Nanobody design against dipicolinate synthase subunit B

A glutamine near the end of a helix sits at the center of this site on dipicolinate synthase subunit B from Holdemania, and all three binding loops of the starting nanobody reach it. The structures here are computer models, so every effect on binding is predicted rather than measured.

Target sequence: MKLLWGMCGSFCNHAAVIEQLTDMVQRWPVTMIVSENTAQLDTRFGTAKERLSQLERLTGKPVMTTLQEAERTGPIDHFDAMVIAPMTATELNKLALGIYDTPVTLAAKALLRNEKPLVLGIASNDFLGLSGANLLRLKQVRHLFFVPFGQDDYVRKPNSLVSDWRLIEATLQAALEDRQIQPLLLEGKGSQ

Starting nanobody: EVQLLESGGGLVQPGGSLRLSCAASGFTFKNYRMSWVRQAPGKGPEWVSGIWGGSDYTYYADSVKGRFTISRDNSKNTLYLQMNSLRAEDTAVYYCAKRFLDLSTGEWGYYRGQGTLVTVSS

Residues are numbered sequentially along each chain, not by an antibody scheme. The glutamine is the target's Q26, in a stretch from V25 to P29 where helix gives way to loop. The site also includes the target's M1, K2 and T22, and a second helix carrying R57 and L58. Every swap is made in the binder, on the current lead, which is the best design so far.

1. What happens with Y to H at position 32, R to Q at position 33 and Y to E at position 57? In CDR1, Y32 and R33 rest against the target's Q26, and R33 also hydrogen bonds to it through the backbone. In CDR2, Y57 covers the target's M1, K2 and P29. The set is strongly disfavored by the calculation, and the starting design remains the current lead. No reliable binding arrangement emerges. Disturbed packing around Q26 is a possible cause, but this round cannot separate the swaps.

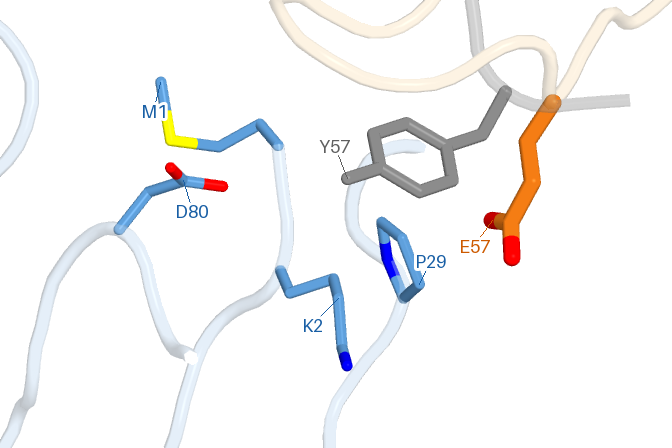
Y to E at position 57, with the old side chain in gray, the new one in orange and the target's M1, K2 and P29 in blue. The close-ups each come from a single predicted structure, whose polar contacts are dashed; the text counts only contacts that most of the models share.

2. How does the binder fare with N to W at position 31, W to D at position 52 and G to D at position 54? The backbones of N31 and G54 hydrogen bond to the target's R27, while W52 lies across the target's R27, W28 and P29 and bonds to the backbone of V25. The calculation disfavors this variant by a wide margin, and it is dropped. The model cannot place it with confidence, perhaps because CDR2 trades a broad ring and a flexible glycine for charges that are costly to bury.

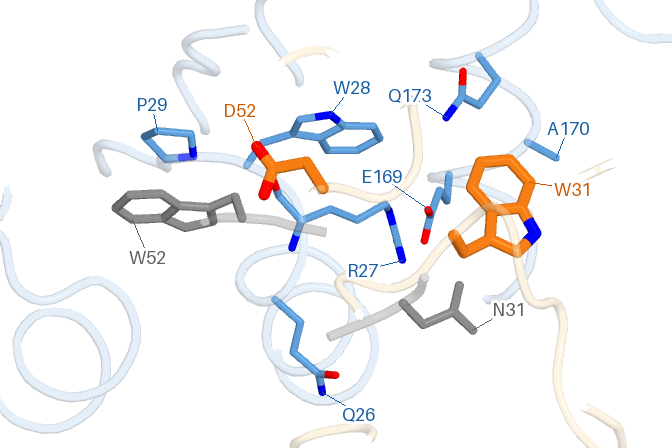
W to D at position 52 and N to W at position 31, near the target's Q26, R27, W28 and P29.

3. What does Y to E at position 57 do alone? The tyrosine leans on the target's M1, K2 and P29. This swap is favored by the calculation and enters the current lead. The glutamate stays against K2 and P29, and the binder's W52 gains a hydrogen bond to the backbone of the target's W28. A negative charge plausibly suits the nearby lysine, although no salt bridge appears. The result also points to the CDR1 swaps as the trouble in round 1.

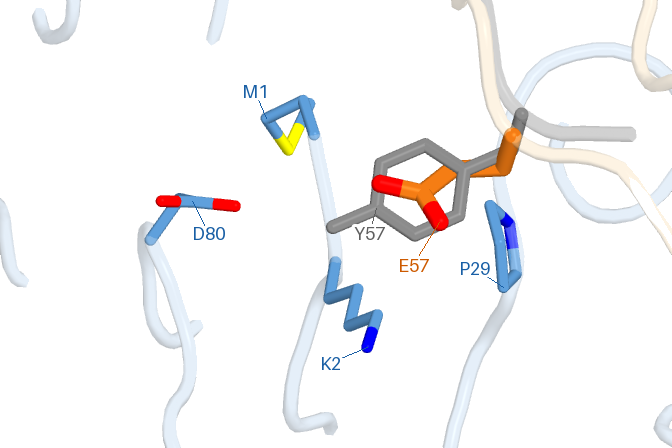
Y to E at position 57, beside the target's M1, K2 and P29.

4. What follows from Y to S at position 32? This CDR1 ring sits against the target's Q26. The swap is heavily disfavored by the calculation, so the tyrosine stays. With no trustworthy model of the complex, there are no new contacts to read. Serine is probably too small to cover Q26 or to brace the loop as the ring may do.

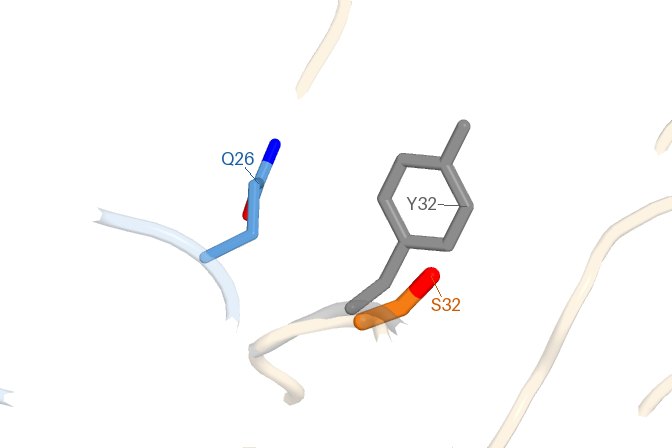
Y to S at position 32, overlaid on the earlier design's pose beside the target's Q26.

5. Does N to K at position 31 make a difference? N31 hydrogen bonds to the target's R27 through its backbone. The calculation rates the two designs about equally, and the current lead keeps asparagine. Lysine makes the same bond, which likely explains the tie, since a main-chain contact can survive a change of side chain.

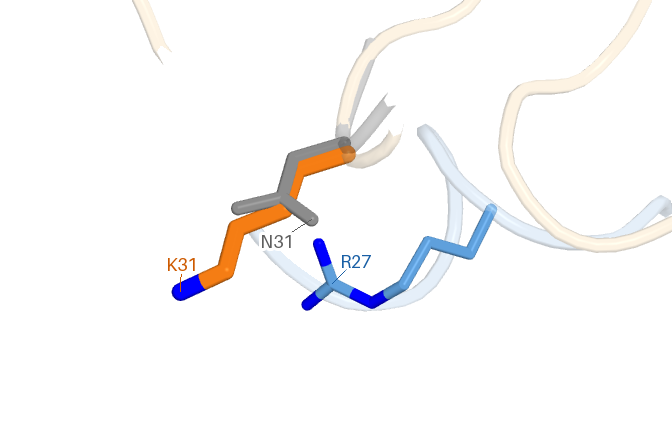
N to K at position 31, next to the target's R27.

6. What comes of R to K at position 99? This CDR3 arginine hydrogen bonds to the target's Q26 and to the backbone of V25. Lysine is disfavored by the calculation and is not kept. The side-chain bonds disappear, leaving a bond from the lysine's backbone to Q26. Positive charge alone apparently cannot stand in for arginine's flat, branched tip.

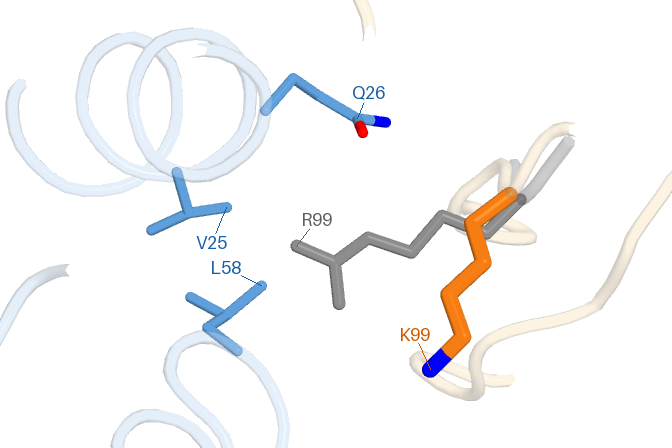
R to K at position 99, with the target's V25, Q26 and L58.

7. And what about R to L at position 99? The same arginine bonds to the target's V25 and Q26 are involved. The calculation shows no clear preference, so arginine remains. Like lysine, leucine bonds to Q26 only through its backbone, and the binder's W108 also loses its packing against the target's L58. The contacts do not explain why leucine fares better than lysine. Possibly a neutral side chain is easier to accommodate here than a charge without partners.

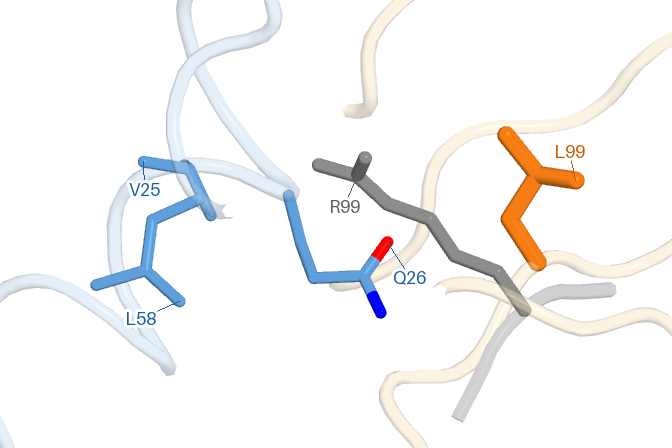
R to L at position 99, with the target's V25, Q26 and L58.

8. How does L to W at position 101 play out? The leucine, in CDR3, touches the target's T22 and L58. The calculation strongly favors tryptophan, and this design becomes the current lead. W101 keeps those contacts and extends to the target's Q54 and R57. Its broad double ring probably spans the two helices more fully, covering the nonpolar stems of these polar side chains.

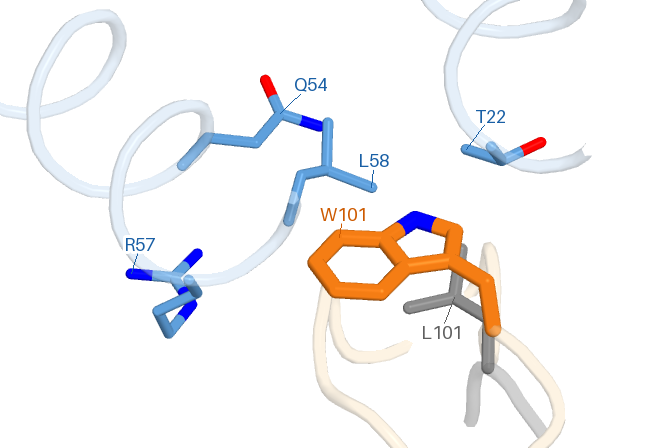
L to W at position 101, among the target's T22, Q54, R57 and L58.

9. What is the effect of W to F at position 101? The tryptophan lies against the target's T22, Q54, R57 and L58. Phenylalanine is disfavored by the calculation, and tryptophan stays. The smaller ring no longer reaches Q54, and the binder's R99 loses its side-chain bonds to the target's V25 and Q26. Reach seems to matter here beyond simply being aromatic.

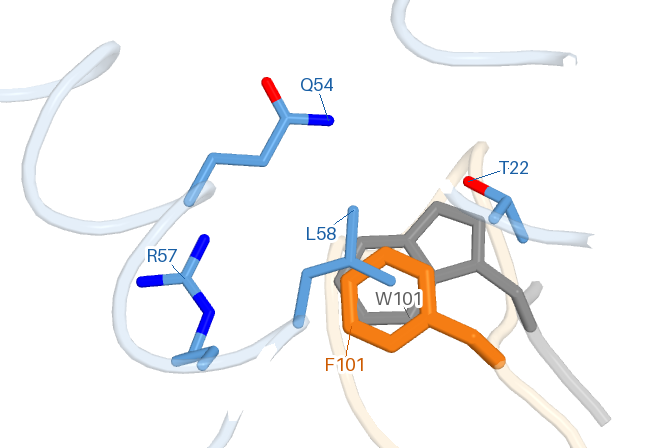
W to F at position 101, among the target's T22, Q54, R57 and L58.

10. What if G to E at position 54, W to Y at position 101 and G to Q at position 106 come together? G54 makes backbone bonds to the target's R27 and W28, G106 bonds likewise to the target's R57, and W101 spans the two helices. The calculation disfavors the combination, and the current lead stands. Both former glycines keep their bonds and add side-chain contacts, but Y101 touches only the target's T22 and L58, and the binder's N31, E57 and R99 lose hydrogen bonds. The shorter reach at position 101 echoes round 9, though no single swap can be blamed.

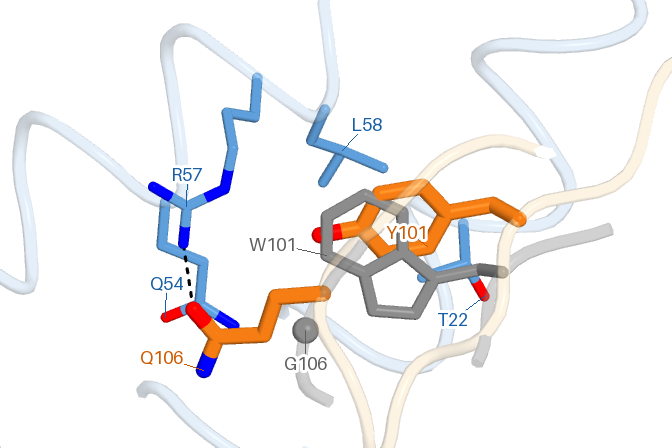
W to Y at position 101 and G to Q at position 106, with the target's T22, Q54, R57 and L58.

11. How does the interface respond to S to F at position 55? This CDR2 serine only grazes the target's M1, R27, W28 and P29. The swap is strongly disfavored by the calculation and is discarded. Phenylalanine presses against M1, R27 and W28, but the binder's G54 loses its bond to W28, and the binder's E57 comes away from the target's K2 and P29. The ring seems to make its contacts by displacing its neighbors.

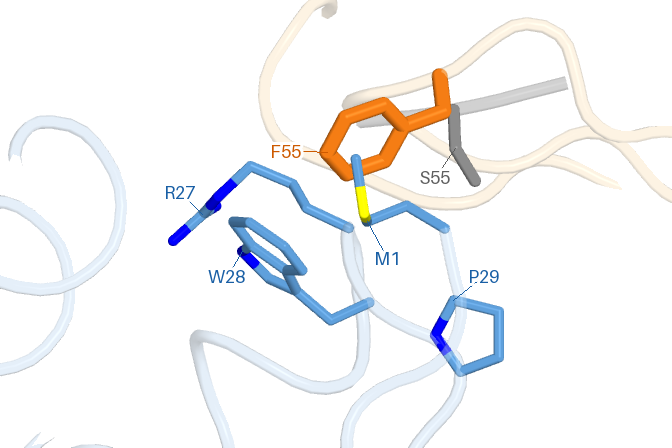
S to F at position 55, near the target's M1, R27, W28 and P29.

12. What does W to A at position 52 bring? W52 covers the target's R27, W28 and P29 and hydrogen bonds to the backbones of V25 and W28. The calculation sharply disfavors alanine, so tryptophan is retained. A52 merely brushes the target's Q26 and R27, and the binder's E57 loses its hold on the target's M1 backbone and K2. Tryptophan likely both fills this space and helps position the rest of CDR2.

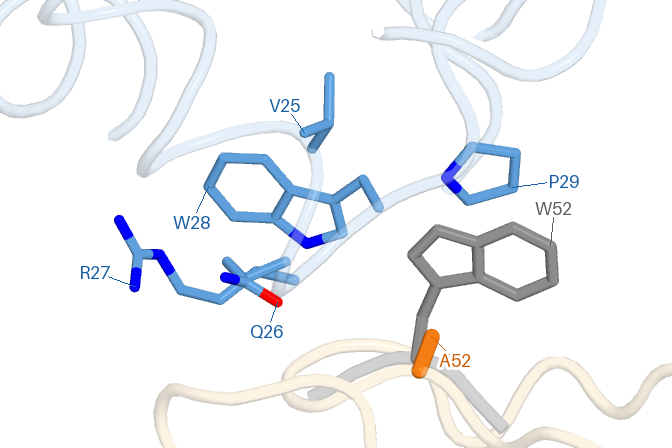
W to A at position 52, along the target's V25 to P29.

13. Where do N to F at position 31, W to Y at position 52 and R to D at position 99 leave the design? N31 bonds to the target's R27, W52 lies along the stretch from V25 to P29, and R99 bonds to the target's V25 and Q26. Together the swaps are strongly disfavored by the calculation, and none is kept. F31 adds packing on R27, and the binder's E107 gains a salt bridge to the target's R57. However, Y52 packs without tryptophan's hydrogen bonds, and D99 hardly reaches Q26. These losses may outweigh the gains, but each swap's share is unknown.

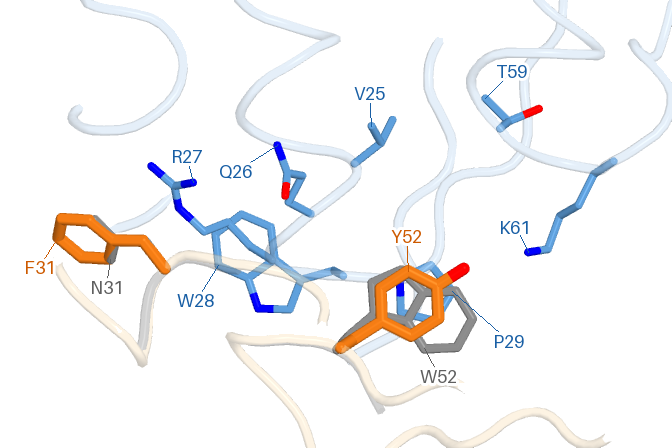
W to Y at position 52 and N to F at position 31, along the target's V25 to P29.

14. What happens with S to Y at position 55? The serine lies just within reach of the target's M1, R27, W28 and P29. Tyrosine is disfavored by the calculation, though less severely than phenylalanine, and serine stays. Y55 rests on M1 and W28, and the binder's G54 again loses its bond to W28. Both rings appear to crowd this turn. The binder's E57 keeps its packing this time, which may explain the smaller penalty.

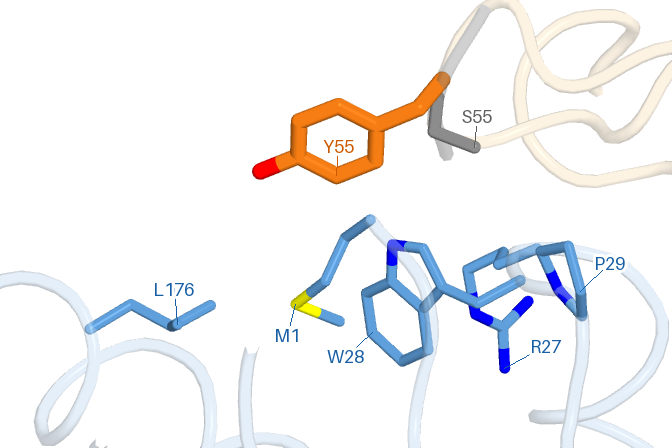
S to Y at position 55, near the target's M1, R27, W28 and P29.

15. How do G to W at position 54, S to E at position 55 and E to W at position 57 fare together? G54 bonds to the target's R27 and W28, S55 skims the same area, and the binder's E57 meets the target's M1, K2 and P29. The calculation heavily disfavors the variant, leaving the current lead in place. No dependable complex is predicted. So much added bulk may distort CDR2, but there are no contacts to confirm this.

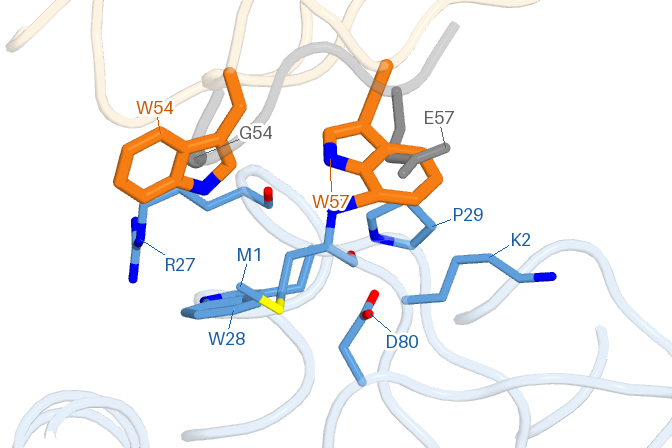
E to W at position 57 and G to W at position 54, with the target's M1, K2, R27, W28 and P29.

16. What comes of N to K at position 31, L to M at position 103 and G to L at position 109? N31 has its backbone bond to the target's R27, while L103 and G109 in CDR3 make no lasting contact with the target. The set is favored by the calculation, and all three swaps pass into the current lead. K31 keeps the bond, M103 just brushes the target's T22, and L109 still has no steady partner, so the contacts do not explain the gain. Lysine alone is neutral in round 5, which suggests a role for the CDR3 swaps, perhaps in shaping the loop, but neither is tested separately.

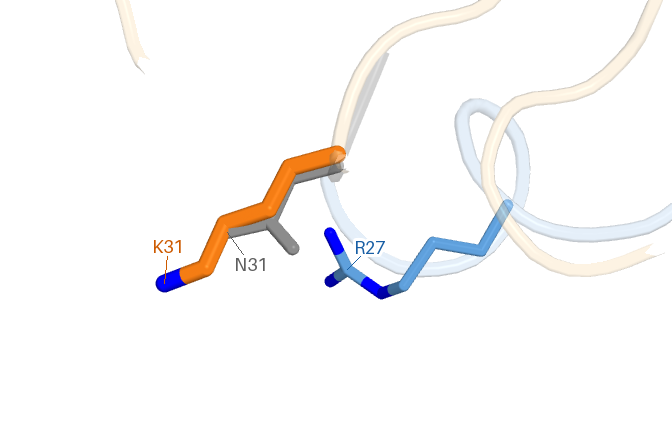
N to K at position 31, beside the target's R27.

17. What is the result of W to I at position 52, G to Q at position 53 and S to Y at position 55? W52 packs and bonds along the target's V25 to P29, G53 pairs backbone to backbone with the target's Q26, and S55 makes only glancing contact. By a large margin the calculation disfavors this set, and it is dropped. I52 touches the target's R27 and P29 without hydrogen bonds, Q53 loses the backbone pairing, and Y55 finds no stable contact. The binder's G54 also loses its bonds, suggesting that the whole turn shifts.

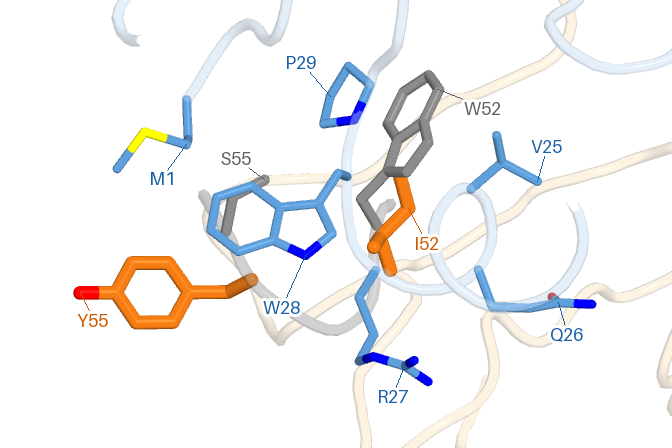
W to I at position 52 and S to Y at position 55, with the target's M1 and V25 to P29.

18. What do K to G at position 31, W to M at position 52 and W to V at position 108 produce? K31 bonds to the target's R27, and W52 lies along the target's V25 to P29. W108, in CDR3, sits against the target's V25, Q26 and L58 and bonds to the backbones of R57 and L58. The variant is strongly disfavored by the calculation, and the current lead holds. G31 keeps the backbone bond, but M52 packs without hydrogen bonding and V108 scarcely meets the target's R57. Losing the two large rings is the likely cost, though their effects cannot be separated.

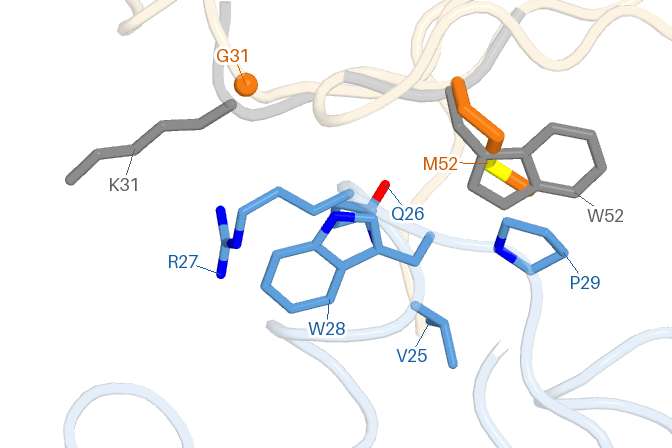
W to M at position 52 and K to G at position 31, along the target's V25 to P29.

The best design overall comes from round 16. It carries N to K at position 31, Y to E at position 57, L to W at position 101, L to M at position 103 and G to L at position 109. The calculation strongly favors it over the start and models its interface with confidence.

Final nanobody: EVQLLESGGGLVQPGGSLRLSCAASGFTFKKYRMSWVRQAPGKGPEWVSGIWGGSDETYYADSVKGRFTISRDNSKNTLYLQMNSLRAEDTAVYYCAKRFWDMSTGEWLYYRGQGTLVTVSS

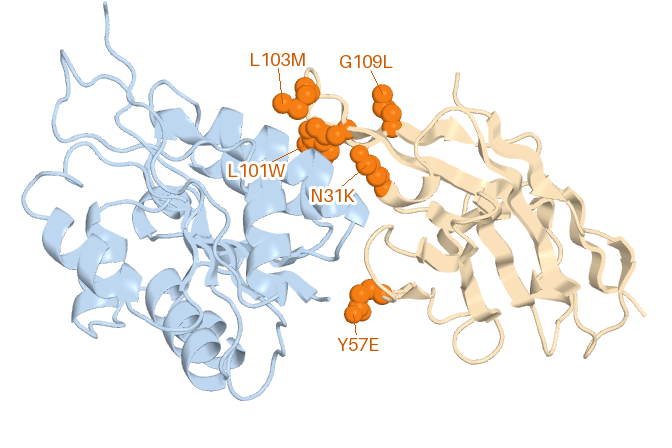
The whole final complex, with the target in pale blue, the binder in pale orange and the side chains that differ from the start as orange spheres.

What, then, does this target want from a binder? The predictions favor broad aromatic side chains arranged around the end of the helix that carries its Q26. Single swaps support tryptophan at position 52 to cover the target's R27 to P29 and bond to exposed backbone, tryptophan at position 101 to span the two helices, and tyrosine at position 32 against Q26. The binder's W108 and R33 are also closely engaged, though they are changed only alongside other residues.

Among the polar positions, the predictions favor glutamate over tyrosine at position 57, beside the target's K2, and the final model pairs the binder's E107 with the target's R57. Position 99 accepts arginine or leucine more readily than lysine, while position 31 bonds through its backbone and takes asparagine or lysine.

The predictions also favor a compact CDR2 turn, with serine at position 55 and, on less direct evidence, glycines at positions 53 and 54, whose backbones bond to the target. They argue against shrinking the rings at positions 32, 52 and 101 or placing one at position 55, where new packing comes at the expense of existing contacts.